Antibody substitutions against ribosomal protein uL22

The target is uL22, a protein of the large ribosomal subunit. Its site is a mostly helical surface where hydrophobic side chains lie among charged ones.

Target sequence: METKAKLKYARISPRKVRRVTDVIKGKKAGDAMINLEFLPHRGSKIVAKILKSAMANAEQKKVADPESMKVSGVFVDQGPTMKRMKPRAMGRADTIRKRSSHITVILEE

Starting antibody Fv: VH: QVQLQHSGGGLEQPGGSLRISCAASGFTFGFLKDSWVRQAPGKGLQWVSTIRIYSFRTHYADSVRGRFTVSRDTSKNMVYLQMNSLRVEDTALYYCVKPLYKPTFWGQGTLVTVSS VL: DIQMTQSPATLSVSPGETVTLSCRASQSIKKFYAWYRHKAGQAPMILVSGDSSGTSGAPARFSGSGYGTEFTLTITSLQSEDFAVYYCLQRYRGRWTFGQGTKVEVK

Here is the predicted structure of the unmutated complex.
């Protein structure tokens, strides 16, 4: 039995998300939630919500204990990059890039 | 640093109602589920009810089904147990239990006494 | 409901001894079990869980084993705080059942 959840357009760069997702890959979903609670990274809250969604999907499929499922896959893909102008001296403007991520968490029994 | 604060409890007559509650602090993401467990005087532990936070699905022991309702307020990080049609055998120390997966956090308990 | 039957009901032992407590489920619960220690005046403490990967939050002297219907808790070198009541628990399919308890008392 396999279940997954995906969040598109998360406002965080793929590199920053991977710091969080590398910690949880291979762990039981319940243990992963505990690890996310104590990680000092901005992406921990985002990934925790996705993991909760994957567990809810598992319960819908009548998995006996979603917390005991293994985090078998975590995929982070680059999403769209938004461009913003940042004022500079002498009437010039720079472009600021705001990167996004598509995050997939897969649970298996 | 996780703290569980019980409230409610007390004395009630058979057929009456009480609501007990448990507040949690020290967590950022909340618990995966909330459970109530009770212990009658001189008896062992007995599970009462569970609510899962990721689906809000509820489960009840047969002895309380139809009389007790478990609910949760996620904005206040509170779990409630509404106890209706109380019976003398419901007299017990009621614990809230907040398991993530392996670490299990127990409150200190609140006493509910049902006697005529 | 799934019933959990513990044995023995009472065990009289001396500090430093090694003991094994047993729990039987009325039907398979796979690995979805746990053992708790309950000292008077304190909240119960989890000792082992069926999916123990080395850290259960309990001292190393506690170990559990079992799958399906038969489960054990082994306590090596009993300490003074280990004289208490022990419960096995099943949580298969979202419903919990505690065993009736095993009292471990000083001889």
């Amino acid at each position: 039995m396999e279940t997954k959840a995906k969040l598109k357009y998360a406002r965080i760069s793929p590199r920053k998300v991977r710091r969080v997702t590398d910690v949880i890959k291979g762990k039981k979903a319940g243990d992963a939630m505990i690890n996310l609670e104590f990680l000092p990274h901005r992406g921990s809250k985002i990934v925790a919500k996705i993991l909760k969604s994957a567990m809810a999907n598992a319960e819908q499929k009548k998995v006996a204990d979603p917390e005991s499922m293994k985090v078998s896959g975590v995929f982070v893909d680059q999403g769209p990059t938004m461009k913003r102008m940042k004022p500079r001296a002498m009437g010039r403007a720079d472009t600021i890039r705001k990167r996004s991520s598509h995050i997939t968490v897969i649970l298996e029994e | 640093q996780v703290q569980l604060q019980h409230s409610g409890g007390g004395l009630e007559q058979p057929g009456g109602s009480l609501r007990i509650s448990c507040a949690a602090s020290g967590f950022t993401f909340g618990f995966l589920k909330d459970s109530w467990v009770r212990q009658a005087p001189g008896k062992g532990l007995q599970w009462v009810s569970t609510i899962r936070i990721y689906s809000f699905r509820t489960h009840y022991a047969d002895s309380v089904r139809g009389r007790f309702t478990v609910s949760r307020d996620t904005s206040k990080n509170m779990v409630y147990l509404q106890m209706n049609s109380l019976r003398v055998e419901d007299t017990a120390l009621y614990y809230c239990v907040k398991p993530l997966y392996k670490p299990t956090f127990w409150g200190q308990g609140t006493l509910v006494t049902v006697s005529s | 409901d799934i019933q959990m039957t513990q044995s023995p009901a009472t065990l009289s032992v001396s500090p430093g001894e090694t003991v094994t407590l047993s729990c039987r489920a009325s039907q398979s619960i796979k690995k979805f079990y746990a053992w708790y220690r309950h000292k008077a005046g304190q909240a119960p403490m989890i000792l082992v869980s069926g999916d123990s990967s080395g850290t259960s939050g309990a001292p190393a002297r506690f170990s559990g084993s079992g799958y399906g219907t038969e489960f054990t808790l082994t306590i090596t070198s009993l300490q003074s705080e280990d004289f208490a009541v022990y419960y096995c628990l099943q949580r298969y399919r979202g419903r919990w059942t505690f065993g009736q308890g095993t009292k471990v008392e000083v001889k």

Numbering is sequential along each chain. Antibody residues are marked VH or VL, and unmarked residues belong to the target. The site covers parts of K28 to F38, S44 to E59 and A64 to S68. All structures and binding effects here are inferred by computation, not observed. Each step is compared with the running best, initially the starting design.

Step 1. Problem: VH R52 packs against E59 and forms salt bridges with E59 and E67. What does VH R52->P do? Solution: Predicted binding is about the same, and the running best stays. Proline makes no steady target contact. CDR-H1 gives up some contacts while VH F31 gains others with E37 and K45, which may offset the lost bridges.

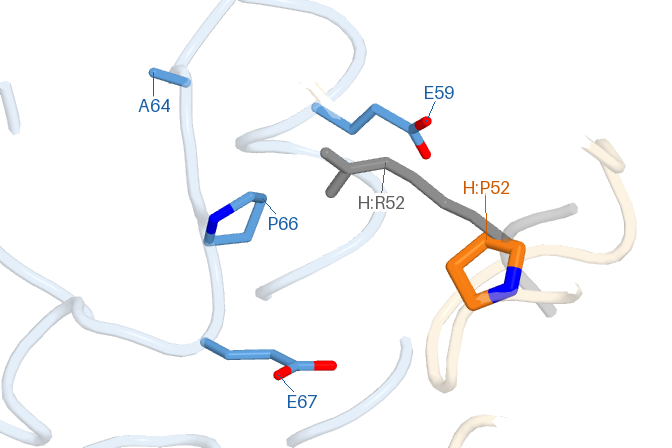
VH R52->P near E59 and E67, with the old side chain gray, the new one orange and target residues blue. Only one of the repeated predictions is pictured each time, with dashes for its possible hydrogen bonds; a bond that most other predictions lack is treated as absent in the text.

Step 2. Problem: VH Y54 lies against M55, A56 and E59 and hydrogen-bonds to E67, while VH Y101 touches K28, G30, D31, E67 and S68. How do VH Y54->F and VH Y101->D fare together? Solution: Predicted binding is weaker, so both are dropped. No reliable pose emerges. Losing a hydroxyl or placing a carboxylate near D31 and E67 could each be responsible.

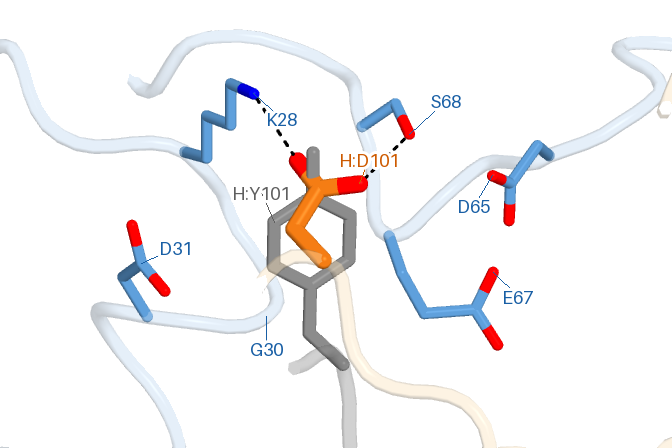
VH Y101->D with K28, G30, D31 and E67.

Step 3. Problem: VL F32 rests on D65, and VH Y54 covers M55, A56 and E59. What follows from VH Y54->Q with VL F32->Y? Solution: The pair is computed to be unfavorable and is discarded. The glutamine only grazes K52, the tyrosine only grazes S68 and E109, and VL Y92 leaves A64. Lost aromatic packing is a plausible cause, though neither substitution is isolated.

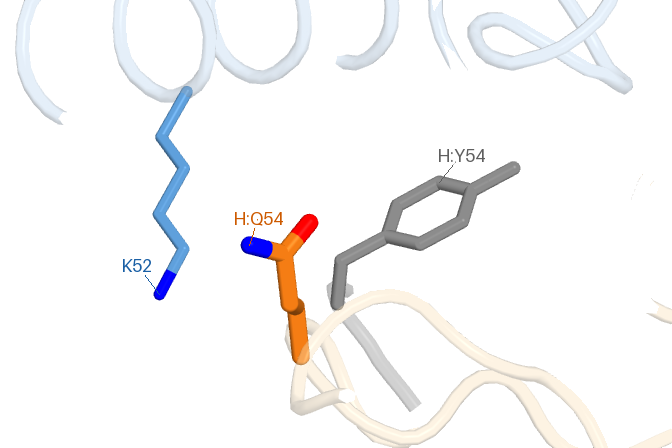
VH Y54->Q beside K52, with the old binder laid onto the new pose.

Step 4. Problem: The ring of VH Y101 sits between acidic D31 and E67, also touching K28, G30 and S68. What about VH Y101->R? Solution: Predicted affinity is essentially unchanged, and tyrosine stays. Arginine still packs on K28, G30 and E67 and forms a salt bridge with D31, apparently an even trade for the ring.

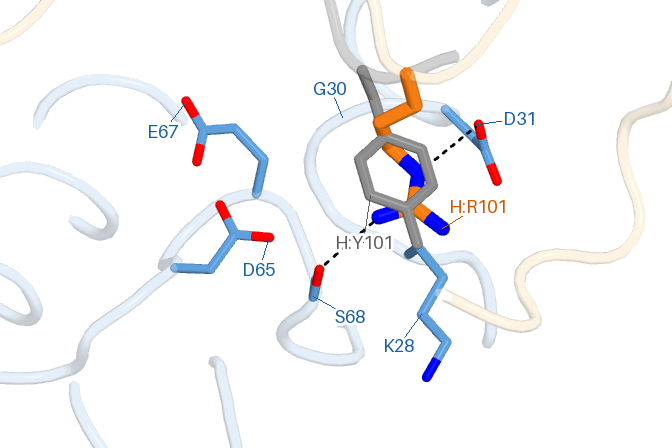
VH Y101->R with K28, G30, D31 and E67.

Step 5. Problem: VH R57 only brushes E59 and Q60. What is the effect of VH R57->E? Solution: The variant is a poorer predicted binder and is set aside. Its pose is uncertain, but repulsion between the new glutamate and E59 is a reasonable inference.

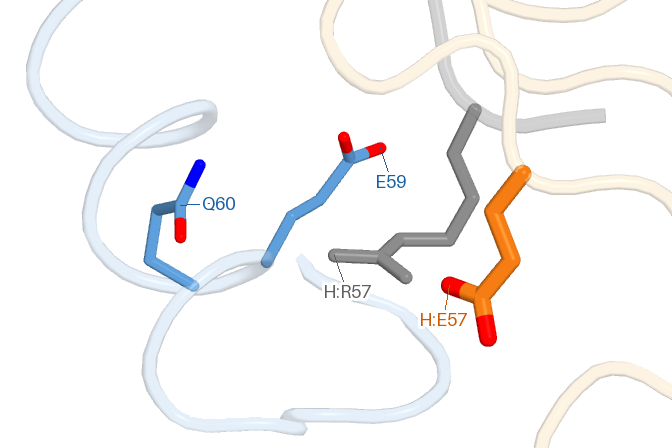
VH R57->E near E59 and Q60.

Step 6. Problem: Given that same faint contact with E59 and Q60, what does VH R57->T do? Solution: Predicted binding is stronger, and this becomes the running best. Threonine hydrogen-bonds to E59, and VH R52 gains a hydrogen bond to the A64 backbone. A short, neutral donor seems to suit this spot better than a long side chain of either charge.

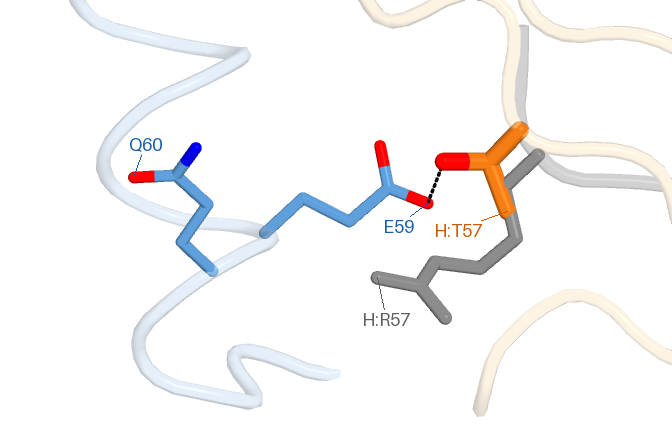
VH R57->T near E59 and Q60.

Step 7. Problem: VH Y54 now packs on K52, M55, A56 and E67, hydrogen-bonding to the last, and VH S55 hydrogen-bonds to E59. How do VH Y54->D and VH S55->D fare? Solution: Predicted affinity is much lower, and neither is kept. The variant has no dependable pose. Together the substitutions remove a ring and bring negative charge toward E59 and E67, probably a poor match.

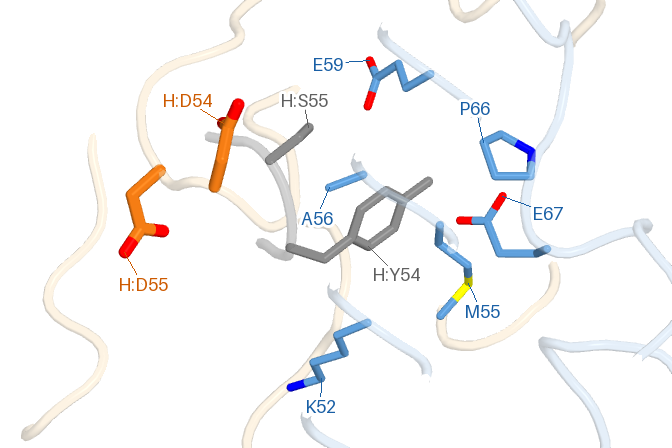
VH Y54->D and VH S55->D near M55, E59 and E67, with the variant laid onto the earlier pose.

Step 8. Problem: VH K33 forms salt bridges with D65 and E67. What happens with VH K33->Y? Solution: The substitution is expected to hurt, so lysine remains. Tyrosine packs on E67 but cannot pair charges with it, and VH G30 loses its backbone hydrogen bond to E37. This acidic patch appears to prefer a cation.

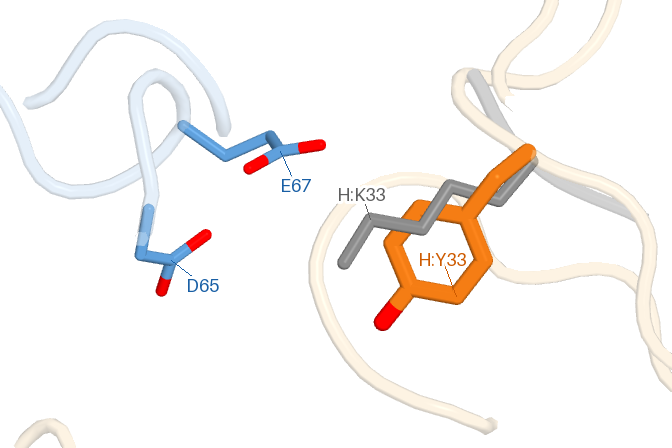
VH K33->Y with D65 and E67.

Step 9. Problem: VH H59 makes marginal contact with E59, while VL D51 hydrogen-bonds to S68 and sits near the like-charged D65. What comes of VH H59->R with VL D51->G? Solution: Predicted binding is weaker, and the running best is unchanged. Neither new residue holds a steady contact, and VL F32 and VL Y92 come away from D65 and A64. Any relief from repulsion may be outweighed by lost contacts, but the two effects cannot be separated.

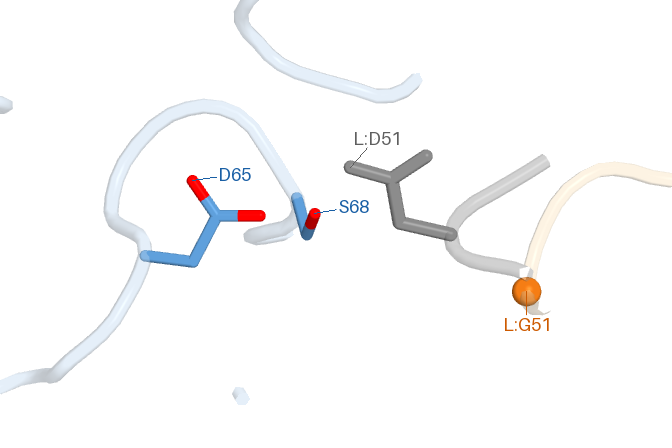
VL D51->G near D65 and S68.

Step 10. Problem: With VL D51 still beside D65 and bonded to S68, what does VL D51->K do? Solution: This variant is a better predicted binder and becomes the running best. Lysine forms salt bridges with D65 and E67. Turning repulsion into attraction likely more than repays the lost hydrogen bond.

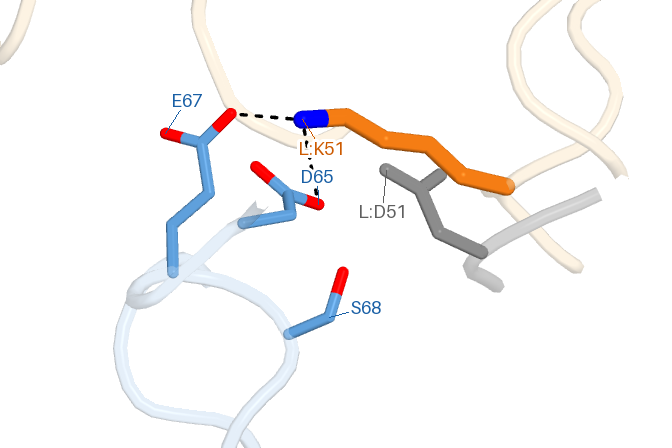
VL D51->K with D65, E67 and S68.

Step 11. Problem: VH Y101 spans K28, G30, D31, E67 and S68, and VL F32 packs on D65. How do VH Y101->L and VL F32->Y fare together? Solution: The combination is computed to be highly unfavorable and is dropped. Leucine touches only K28, and tyrosine scarcely reaches D65. Packing thins at both positions, so either could contribute.

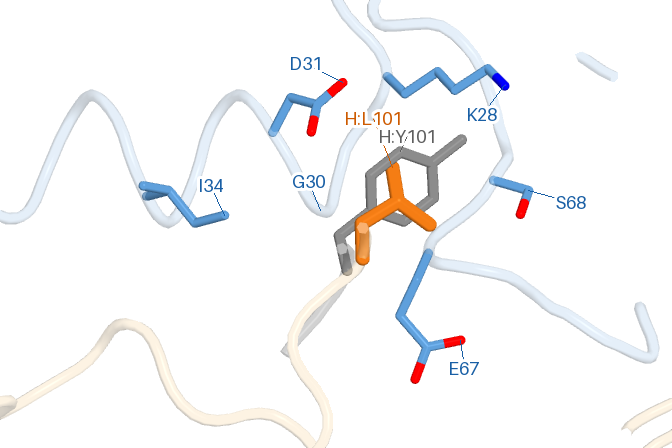
VH Y101->L with K28, G30, D31 and E67.

Step 12. Problem: VH F29 nestles among L36, E37, S44, K45 and A48, its backbone hydrogen-bonding to E37 and K52, while VH K102 now just brushes D31. What about VH F29->D with VH K102->H? Solution: Predicted binding is far weaker, so both are rejected. No trustworthy pose is found. A carboxylate in the ring's partly hydrophobic pocket is the likelier cause, although it is not tested alone.

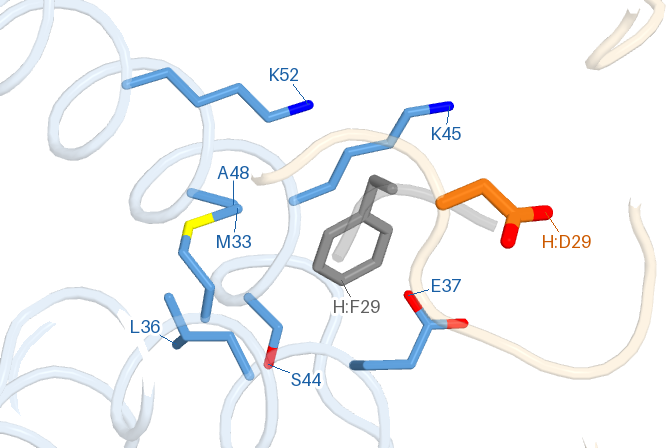
VH F29->D among L36, E37, K45 and A48, with the variant laid onto the earlier pose.

Step 13. Problem: VH G30 hydrogen-bonds to E37 through its backbone. What does VH G30->N do? Solution: Predicted affinity falls sharply, and glycine stays. With no settled pose, the reason is tentative: the loop may need glycine's backbone freedom, or may lack room for a side chain.

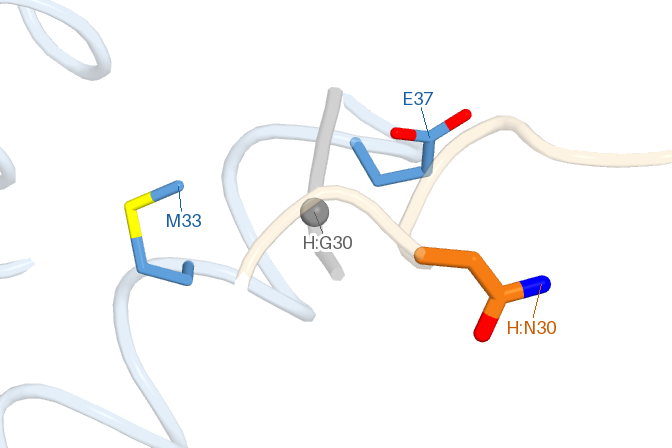
VH G30->N near M33 and E37, with the variant laid onto the earlier pose.

Step 14. Problem: VH K33 now pairs with E67, and VH G30 bonds to E37. What happens when VH G30->N comes with VH K33->H? Solution: The pair is expected to hurt greatly and is not kept. The pose is again unresolved. Since the asparagine alone causes a large predicted loss, this says little about histidine.

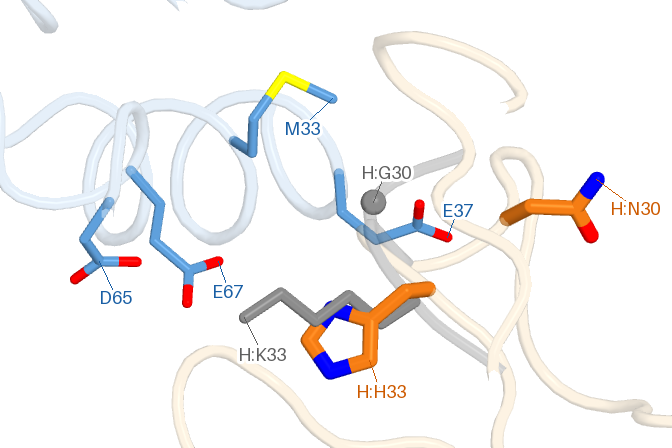
VH G30->N and VH K33->H near E37, D65 and E67, with the variant laid onto the earlier pose.

Step 15. Problem: VH Y101 touches K28, G30, D31, E67 and S68, whereas VH P103 now has no steady target contact. How do VH Y101->L and VH P103->I fare? Solution: Predicted binding is stronger, and both enter the running best. Leucine packs on K28, G30 and E67, while isoleucine makes no lasting contact. VH K33 regains its bridge to D65, and VL K51 gains a backbone hydrogen bond with K28. Replacing proline may let CDR-H3 settle differently, but neither substitution can take sole credit. The contrast with step 11 suggests that leucine's effect depends on its companion.

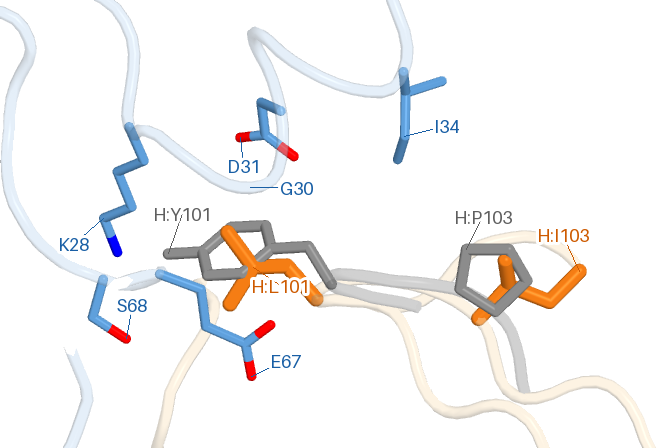
VH Y101->L and VH P103->I with K28, G30, I34 and E67.

Step 16. Problem: VH L100 packs on I34. What is the effect of VH L100->F? Solution: The variant is a much poorer predicted binder, so leucine stays. Phenylalanine also packs on I34, so the contacts do not explain the loss. The larger ring may simply fit badly.

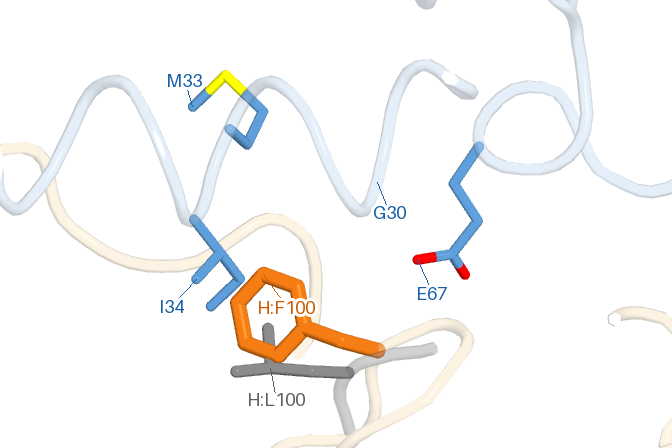
VH L100->F with G30, M33, I34 and E67.

The overall best design comes from step 15 and carries VH R57->T, VH Y101->L, VH P103->I and VL D51->K. Its modelled interface is confident, and its predicted binding is far stronger than that of the starting design.

Final sequence: VH: QVQLQHSGGGLEQPGGSLRISCAASGFTFGFLKDSWVRQAPGKGLQWVSTIRIYSFTTHYADSVRGRFTVSRDTSKNMVYLQMNSLRVEDTALYYCVKPLLKITFWGQGTLVTVSS VL: DIQMTQSPATLSVSPGETVTLSCRASQSIKKFYAWYRHKAGQAPMILVSGKSSGTSGAPARFSGSGYGTEFTLTITSLQSEDFAVYYCLQRYRGRWTFGQGTKVEVK

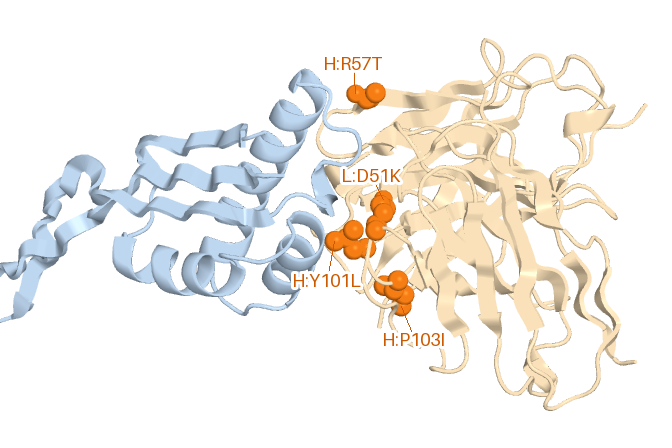
The whole final complex, with the target pale blue, the binder pale orange and side chains that differ from the start as orange spheres.

What does this target want from a binder? The predictions favor a CDR-H1 that hydrogen-bonds to E37, with glycine at VH 30 and the ring of VH F29 against L36 and A48. They favor lysines at VH 33 and VL 51 facing D65 and E67, and small hydroxyl side chains at VH 55 and VH 57 for E59. Packing comes from VH Y54 over M55 and A56, VH L100 on I34 and VL F32 on A64 and D65, though support for the two rings comes from paired substitutions. VH 101 accepts tyrosine or arginine, and leucine is favored together with VH I103. The salt bridges of VH R52 appear dispensable in the starting design.

The predictions argue against acidic side chains near E59, D65 and E67, asparagine at VH 30, and aromatic replacements at VH 33 or VH 100. Tyrosine at VL 32 also deserves caution, since both variants carrying it are poorer predicted binders.